The binding site on small nuclear ribonucleoprotein G, an Sm protein of the spliceosome, poses a problem of mixed chemistry. The nonpolar side chains of phenylalanine, valine and methionine lie among charged groups and exposed backbone, so a binder must cover the former without stranding the latter away from water.

Target sequence: MSKAHPPELKKFMDKKLSLKLNGGRLVQGILRGFDPFMNLVIDECVEMATSGQQNNIGMVVIRGNSIIMLEALERV

Starting antibody Fv: VH: QVQLQESGPGLVKPSQTLSLTCSFSGFSLSDDVIRVGWIRQPSGKGLEWLAYIGWNDKKYYNPSLKSRLTISKDTSKNQVSLKITSVTAADTAVYFCARRFTLILDYWGQGTLVTVSS VL: DIQMTQSTSSLSASVGDRVTITCRASQRIKVLVAWYQQKPGKAVKLLIYYAPILQSGVPSRFSGSGSGTDYTLTISSLQQEDFATYFCQQSRSEPWTFGQGTKLEIK

Here is the predicted structure of the unmutated complex.
């Protein structure tokens, strides 16, 4: 699912997600909160570096306008 | 449109139980990302979170007050209630109910003043 | 518990002024900050959440910023209806806590 409306986001609460962001960045983490504009609070966020290294960045807010694709990594 | 309104006794005597009701409209507690809760503010002082309750009847209480608080809901009436036992003058405050949407307290009531006086 | 501190309890300003209100957290809160406006006898109004995100229906003269432990609310051109008390609040960890408030008064 490349982009979801806010009602669809509630089924992903507390689930691990993969997010493709602007500039080819890829992050993964657990959805803890959202708003009507798909701004997301992601916990235990890990950024996947081009080298294959995983960088732990903790809890972050991801701006809805930077999200290219959103995918659940667990069954919802 | 989302609205919340508090109702309370106005005046309560020390050692009695304070009972508050929040009536709301424009949303339902059947939604699992929604909570309704209570915040209070003594005159001229800061805001203090008290409790909230969600669709699955899961309850969260401020640890410092937990032994005196009971929160409950009536989903069919769109109401959430709070009881505070053994009140003292320190419980005199304006009491607000508010809606929690995920990590956001996005709608609040106008508040109801409760005075604890002998 | 995370303490939220608003070091200024009261500010005086005039209509048209730019006003900045600050809030400091006792530990890093990763931009999980909200700002509220309170007027006597009225419902508390959410202005800003997730640090910079403006709530629907709030005038664009309000903005939020900050990172780490230091956060600000800015009113770019103060209006008559903006005289009120403003609170910050963290939602990083429970219990959620509020700043003591900053009262914005007419000069």
């Amino acid at each position: 699912m490349s982009k979801a409306h806010p009602p669809e986001l509630k089924k992903f609460m507390d689930k691990k997600l993969s997010l493709k962001l602007n500039g080819g960045r890829l992050v993964q983490g657990i959805l803890r909160g959202f708003d009507p504009f798909m701004n997301l609070v992601i916990d235990e966020c890990v950024e996947m570096a081009t080298s294959g290294q995983q960088n732990n960045i903790g809890m972050v807010v991801i701006r809805g306008n930077s999200i290219i694709m959103l995918e659940a990594l667990e069954r919802v | 449109q989302v609205q919340l309104q508090e109702s309370g006794p106005g005046l309560v005597k020390p050692s009695q139980t304070l009972s508050l009701t929040c009536s709301f409209s424009g949303f339902s507690l059947s939604d699992d990302v929604i909570r309704v809760g209570w915040i209070r503010q003594p005159s001229g002082k800061g805001l203090e979170w008290l409790a909230y309750i969600g669709w699955n009847d899961k309850k969260y209480y401020n640890p410092s007050l937990k032994s005196r608080l009971t929160i409950s809901k009536d989903t069919s009436k769109n109401q959430v209630s709070l009881k505070i036992t053994s009140v003292t003058a320190a419980d005199t405050a304006v009491y607000f109910c508010a809606r929690r949407f995920t990590l956001i307290l996005d709608y609040w009531g106008q508040g109801t003043l409760v005075t604890v006086s002998s | 518990d995370i303490q939220m501190t608003q070091s200024t309890s009261s500010l005086s300003a005039s209509v048209g002024d730019r006003v900045t209100i600050t809030c400091r957290a006792s530990q890093r809160i990763k931009v999980l900050v909200a700002w509220y406006q309170q007027k006597p006898g009225k419902a508390v109004k959410l202005l800003i959440y997730y640090a910079p995100i403006l709530q629907s229906g709030v005038p664009s003269r309000f903005s939020g910023s900050g990172s780490g432990t230091d956060y600000t609310l800015t009113i770019s051109s103060l209006q008559q209806e903006d005289f009120a008390t403003y609170f910050c609040q963290q939602s990083r960890s429970e219990p959620w806590t509020f700043g003591q408030g900053t009262k914005l008064e007419i000069k």

All structures and changes in binding described here are computed, and none is measured. Numbering runs sequentially along each chain. Binder residues are labelled heavy or light, and the rest belong to the target. Each variant is compared with the baseline, the best design up to that point.

## Variant 1

The edits are serine in place of heavy Tyr60, tyrosine in place of heavy Phe101 and asparagine in place of heavy Thr102. Heavy Tyr60 has no lasting contact, heavy Phe101 rests on Phe34, and heavy Thr102 touches Met13, Gly33 and Phe34, hydrogen bonding to the Phe34 backbone.

The combination is predicted to strengthen binding and becomes the baseline. Heavy Tyr101 spans Phe34, Asp35 and Pro36, heavy Asn102 keeps the backbone bond, heavy Ile104 gains Asp35, and light Val31 gains Val41 and Met59. This broader coverage may outweigh losses that include heavy Asp31's salt bridge to Lys10, though no single edit can be credited.

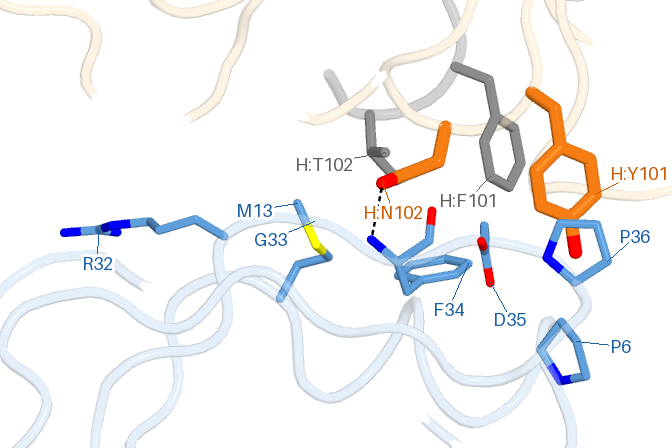
Heavy Tyr101 and heavy Asn102 (orange) replace the old side chains (gray) beside target residues (blue) including Phe34, Asp35 and Pro36. Each close-up shows one of several predicted models, with close polar atoms joined by dashes; the text goes by what most predictions agree on, which may be fewer bonds.

## Variant 2

Tryptophan goes in place of heavy Val33, which touches Lys10 and Phe34, and tyrosine in place of light Val31, which touches Val41, Met59 and Val61.

By the model, this variant is less likely to bind. The tryptophan meets Pro6, Pro7 and Phe34, but the tyrosine gives up Val41 and light Leu32 loses Met59. The larger rings may disturb the light chain's fit.

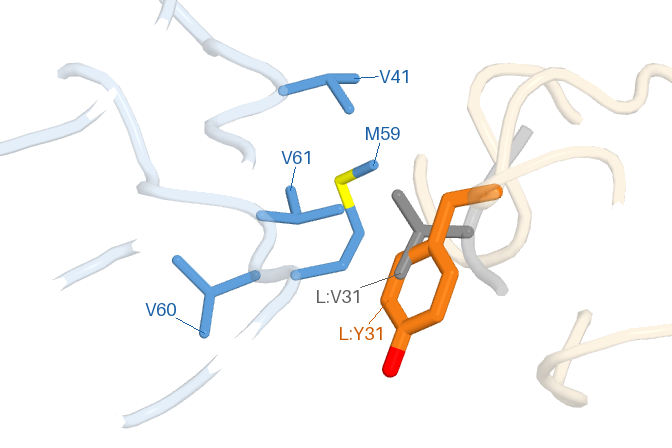
Tyrosine in place of light Val31, with Val41, Met59, Val60 and Val61.

## Variant 3

This variant has glycine in place of heavy Asp31, serine in place of heavy Asp32 and tryptophan in place of light Tyr49. The first has no stable contact, the second makes a backbone hydrogen bond to Lys10, and light Tyr49 lies against Asp35 and hydrogen bonds to it.

The edits are expected to reduce affinity sharply, and no reliable binding geometry emerges. Tryptophan's bulk and lack of a hydroxyl may suit Asp35 poorly, but the heavy edits could contribute.

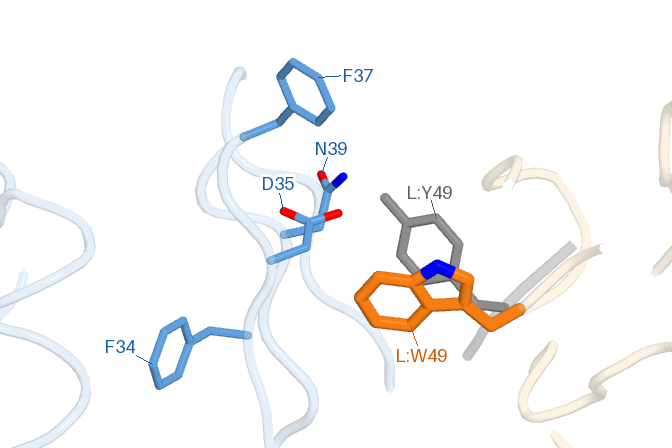
Tryptophan in place of light Tyr49, with Phe34, Asp35, Phe37 and Asn39.

## Variant 4

Glutamate stands in place of heavy Tyr101, lysine in place of light Ile29 and threonine in place of light Tyr49. Both tyrosines contact Asp35, the heavy one also covering Phe34 and Pro36, while the isoleucine grazes Met59.

The model finds binding far less likely and cannot place the antibody with confidence. Removing two rings around Asp35 while bringing a negative charge near it is a plausible cause.

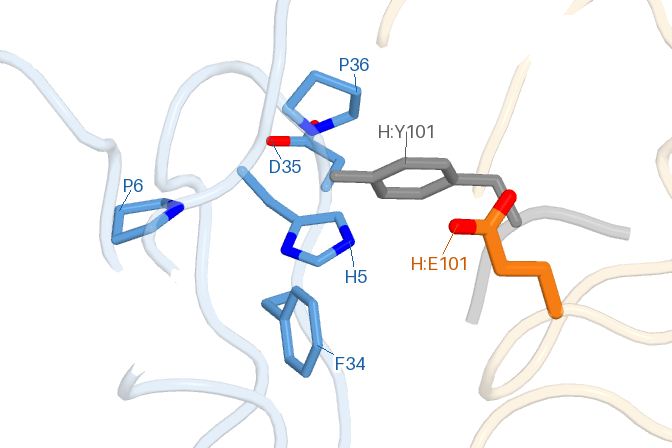
Glutamate in place of heavy Tyr101, with Phe34, Asp35 and Pro36.

## Variant 5

The edits put tyrosine in place of heavy Trp55, which has no lasting contact, and aspartate in place of light Lys30, which leans on Met59.

They are expected to enhance affinity, and both are carried forward. Light Asp30 still meets Met59, heavy Tyr55 stays unengaged, and light Ile53 gains Arg63. Removing a positive charge may help at a site bearing arginines, but the contacts do not settle the cause.

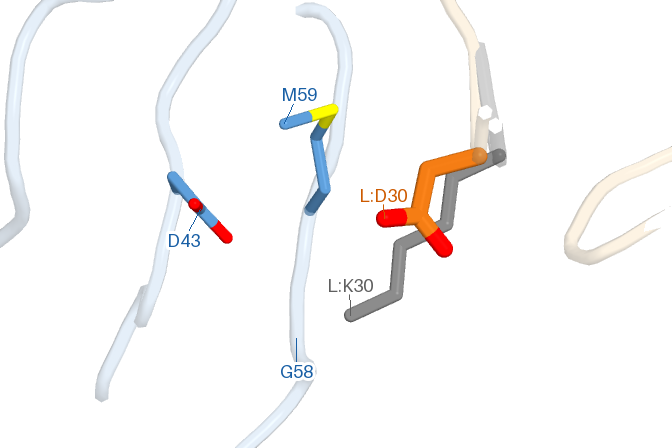
Aspartate in place of light Lys30, with Asp43, Gly58 and Met59.

## Variant 6

Here glutamate is in place of heavy Asp32, which brushes Lys10, and lysine in place of heavy Asn56, which has no regular partner.

Predicted binding is essentially unchanged, so the baseline stays. The longer glutamate settles against Lys10, while the lysine finds no partner. Added contact with a flexible, probably solvated side chain may be worth little.

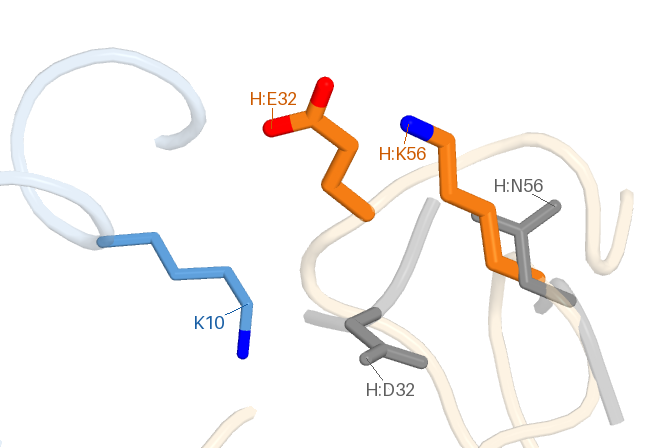
Glutamate in place of heavy Asp32 and lysine in place of heavy Asn56, with Lys10.

## Variant 7

This variant carries glutamate in place of heavy Asp31, threonine in place of heavy Asp32 and alanine in place of light Asp30. These aspartates have, respectively, no stable contact, a faint one with Lys10 and a firmer one with Met59.

Together the edits are predicted to weaken binding. The threonine makes a backbone hydrogen bond to Lys10 and the alanine retains Met59. However, light Val31 cedes Val61 to light Pro52, light Leu32 loses Met59, and light Arg92 approaches the like-charged Arg32, suggesting a less favorable seating of the light chain.

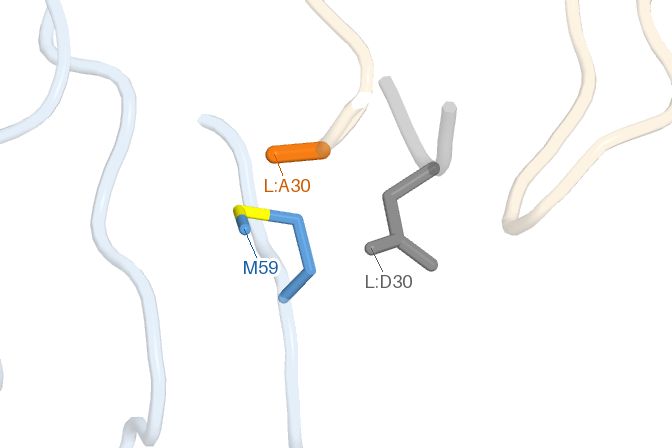
Alanine in place of light Asp30, with Met59.

## Variant 8

Valine goes in place of light Ile29, tyrosine in place of light Val31 and leucine in place of light Tyr49. The isoleucine has no lasting contact, light Val31 covers Val41, Met59, Val60 and Val61, and light Tyr49 hydrogen bonds to Asp35.

Binding becomes less likely, by the model. The leucine touches Asp35 without a hydrogen bond. As in variant 2, light Tyr31 misses Val41 and light Leu32 loses Met59, which suggests that the ring fits this nonpolar patch poorly.

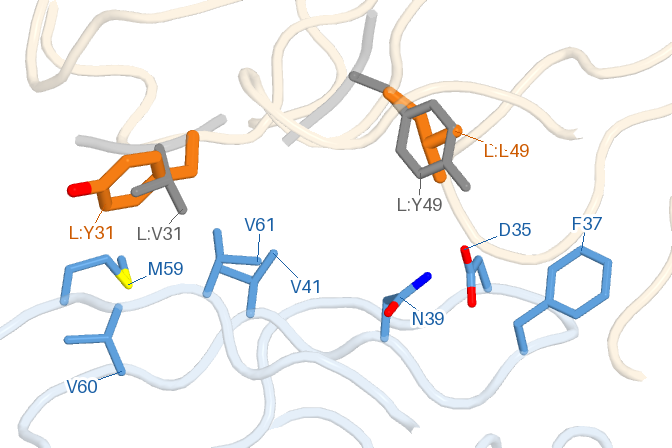
Tyrosine in place of light Val31 and leucine in place of light Tyr49, with Asp35, Val41, Met59 and Val61.

## Variant 9

The edits are glutamine in place of both light Leu32 and light Tyr49, and threonine in place of light Ile53. The leucine covers Val41 and Met59, the tyrosine bonds to Asp35, and the isoleucine touches Asn39, Val61 and Arg63.

They are predicted to weaken binding greatly, leaving no dependable model of the complex. Three polar replacements probably strip away too much nonpolar contact.

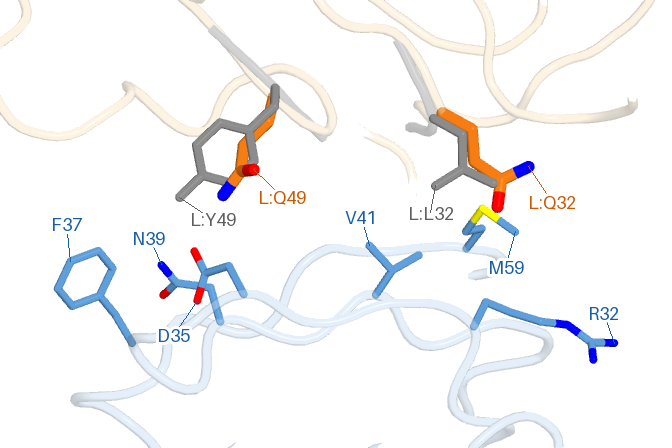
Glutamine in place of light Leu32 and light Tyr49, overlaid on the baseline pose, with Asp35, Val41 and Met59.

## Variant 10

Glycine is in place of heavy Asp32, phenylalanine in place of light Tyr49 and leucine in place of light Ile53. The aspartate grazes Lys10, the tyrosine bonds to Asp35, and the isoleucine meets Asn39, Val61 and Arg63.

Reduced affinity is expected. The glycine makes a backbone hydrogen bond to Lys10 and the leucine keeps the same partners, but the phenylalanine touches Asp35 without bonding to it. The missing hydroxyl is the likeliest explanation, although it is not tested alone.

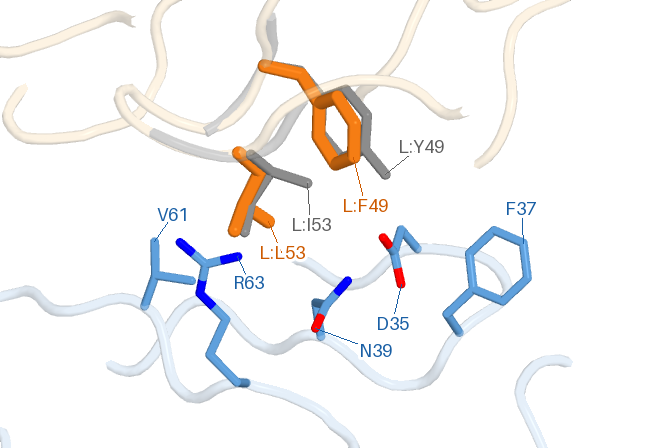
Leucine in place of light Ile53 and phenylalanine in place of light Tyr49, with Asp35, Asn39, Val61 and Arg63.

## Variant 11

This variant has histidine in place of heavy Ile104, isoleucine in place of light Val31 and aspartate in place of light Ile53. The first touches Asp35, the second Val41 and Met59 through Val61, and the third Asn39, Val61 and Arg63.

By the model it is much less likely to bind, and its position on the target is uncertain. Burying a carboxylate against Val61 could be costly, as could crowding from the other edits.

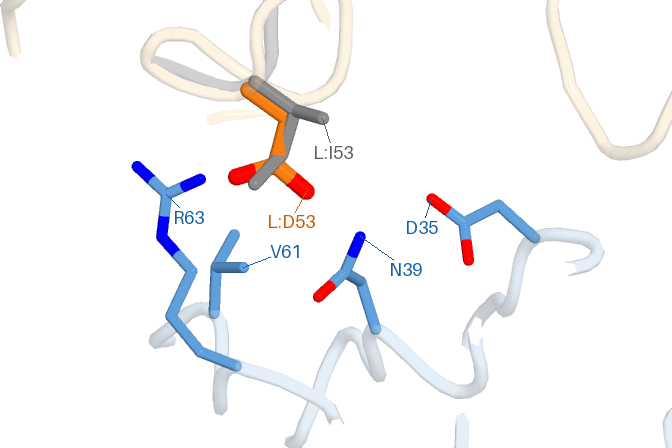
Aspartate in place of light Ile53, overlaid on the baseline pose, with Asp35, Asn39, Val61 and Arg63.

## Variant 12

Aspartate goes in place of heavy Ser30, which lacks a stable contact, and glutamate in place of heavy Asp32, which brushes Lys10.

Expected affinity stays about level, and neither edit is kept. The glutamate rests against Lys10 and makes a backbone hydrogen bond to it, while the new aspartate is unengaged. Again, closer contact with Lys10 appears to add little.

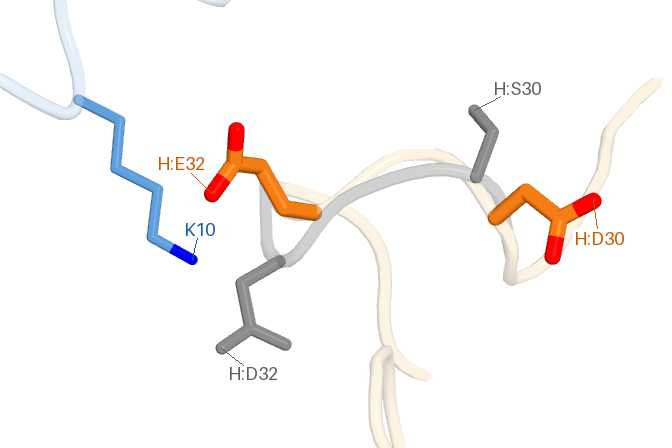
Glutamate in place of heavy Asp32 and aspartate in place of heavy Ser30, with Lys10.

## Variant 13

The edits are lysine in place of heavy Asn56, glycine in place of light Asp30 and phenylalanine in place of light Gln55. Only the aspartate has a regular partner, Met59.

This variant is more likely to bind, by the model, and becomes the baseline. The glycine merely skims Met59, and the other new residues make no lasting contact. Elsewhere, light Ile53 loses Arg63 and light Arg92 forms a salt bridge with Asp43. Glycine may give that pair room to meet, but its role is not isolated.

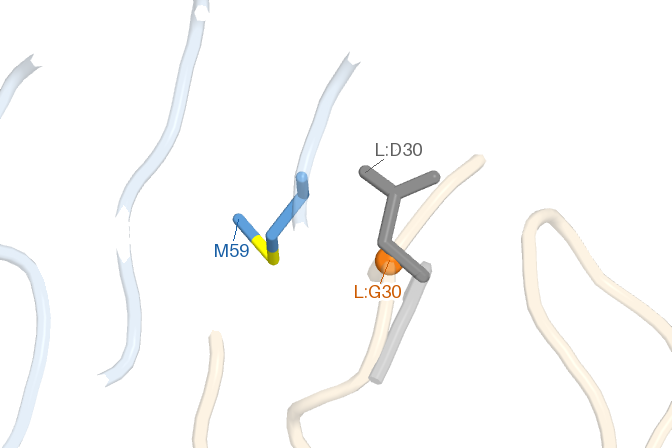
Glycine in place of light Asp30, with Met59.

## Variant 14

Phenylalanine stands in place of heavy Tyr101, lysine in place of light Gly30 and leucine in place of light Ala51. The tyrosine covers Phe34, Asp35 and Pro36, the glycine skims Met59, and the alanine has no stable contact.

The set is predicted to weaken binding markedly. Yet the phenylalanine keeps the same partners, the lysine lies against Met59, and the leucine just reaches Val61. These contacts do not explain the loss.

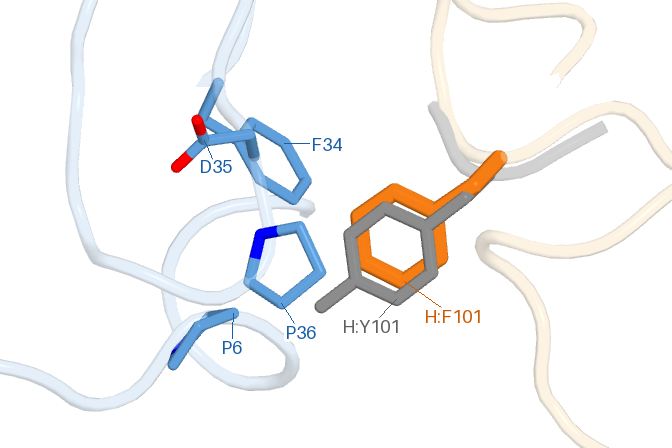
Phenylalanine in place of heavy Tyr101, with Pro6, Phe34, Asp35 and Pro36.

## Variant 15

Here glycine is in place of heavy Tyr101, and valine in place of both light Ile29 and light Tyr49. The heavy tyrosine spans Phe34 through Pro36, the isoleucine grazes Met59, and the light tyrosine bonds to Asp35.

A large reduction in affinity is expected, with no trustworthy binding geometry. As in variant 4, both rings at Asp35 are gone. No charge is added this time, so losing their contacts may be enough.

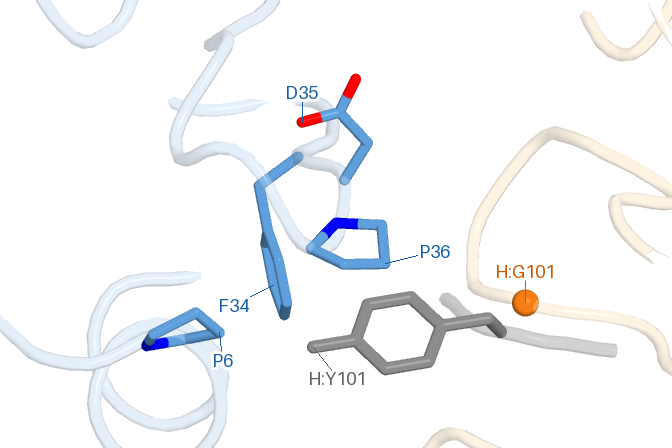
Glycine in place of heavy Tyr101, with Pro6, Phe34, Asp35 and Pro36.

## Variant 16

The edits put phenylalanine in place of heavy Tyr101, which covers Phe34 through Pro36, and glutamine in place of heavy Asn102, which touches Phe34 and bonds to its backbone.

The model finds binding about equally likely, and the baseline stands. The phenylalanine preserves the ring's contacts, while the glutamine loses the backbone bond but adds Met13. The hydroxyl thus seems dispensable here, and new packing may offset the lost bond.

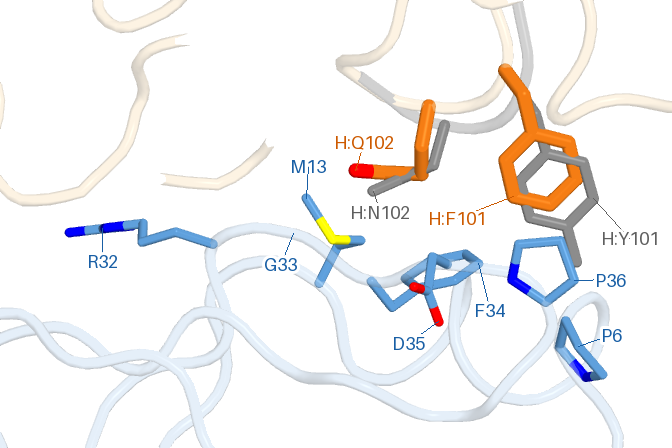
Phenylalanine in place of heavy Tyr101 and glutamine in place of heavy Asn102, with Met13, Phe34, Asp35 and Pro36.

## What the predictions favor

The best design is variant 13, which also carries the edits of variants 1 and 5. Its interface is confidently modelled, and it is predicted to be far more likely to bind than the starting antibody.

Final sequence: VH: QVQLQESGPGLVKPSQTLSLTCSFSGFSLSDDVIRVGWIRQPSGKGLEWLAYIGYKDKKSYNPSLKSRLTISKDTSKNQVSLKITSVTAADTAVYFCARRYNLILDYWGQGTLVTVSS VL: DIQMTQSTSSLSASVGDRVTITCRASQRIGVLVAWYQQKPGKAVKLLIYYAPILFSGVPSRFSGSGSGTDYTLTISSLQQEDFATYFCQQSRSEPWTFGQGTKLEIK

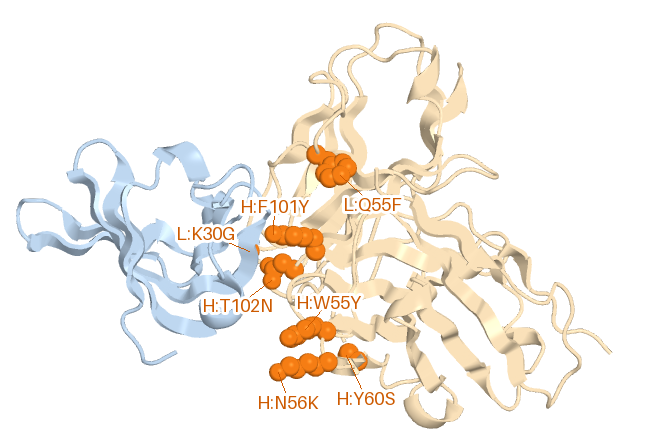
The final complex, with the target pale blue, the binder pale orange and the side chains that differ from the start as orange spheres.

The predictions favor aromatic coverage from Phe34 to Pro36. Light Tyr49 hydrogen bonds to Asp35, and every variant replacing it fares worse, though always alongside other edits. Heavy position 101 appears to need a ring, either tyrosine or phenylalanine. Light Tyr50 and heavy Asn102 bond to the Phe34 backbone, with heavy Val33 and heavy Ile104 packing nearby.

Over Val41, Met59 and Val61, the model prefers the aliphatic side chains of light Val31, light Leu32 and light Ile53. At the rim, the best design combines light Gly30 with a salt bridge from light Arg92 to Asp43, whereas extra contact with Lys10 brings no predicted gain. The predictions argue against a bulky ring at light position 31, polar or charged residues at light positions 32 and 53, and removal of the rings around Asp35.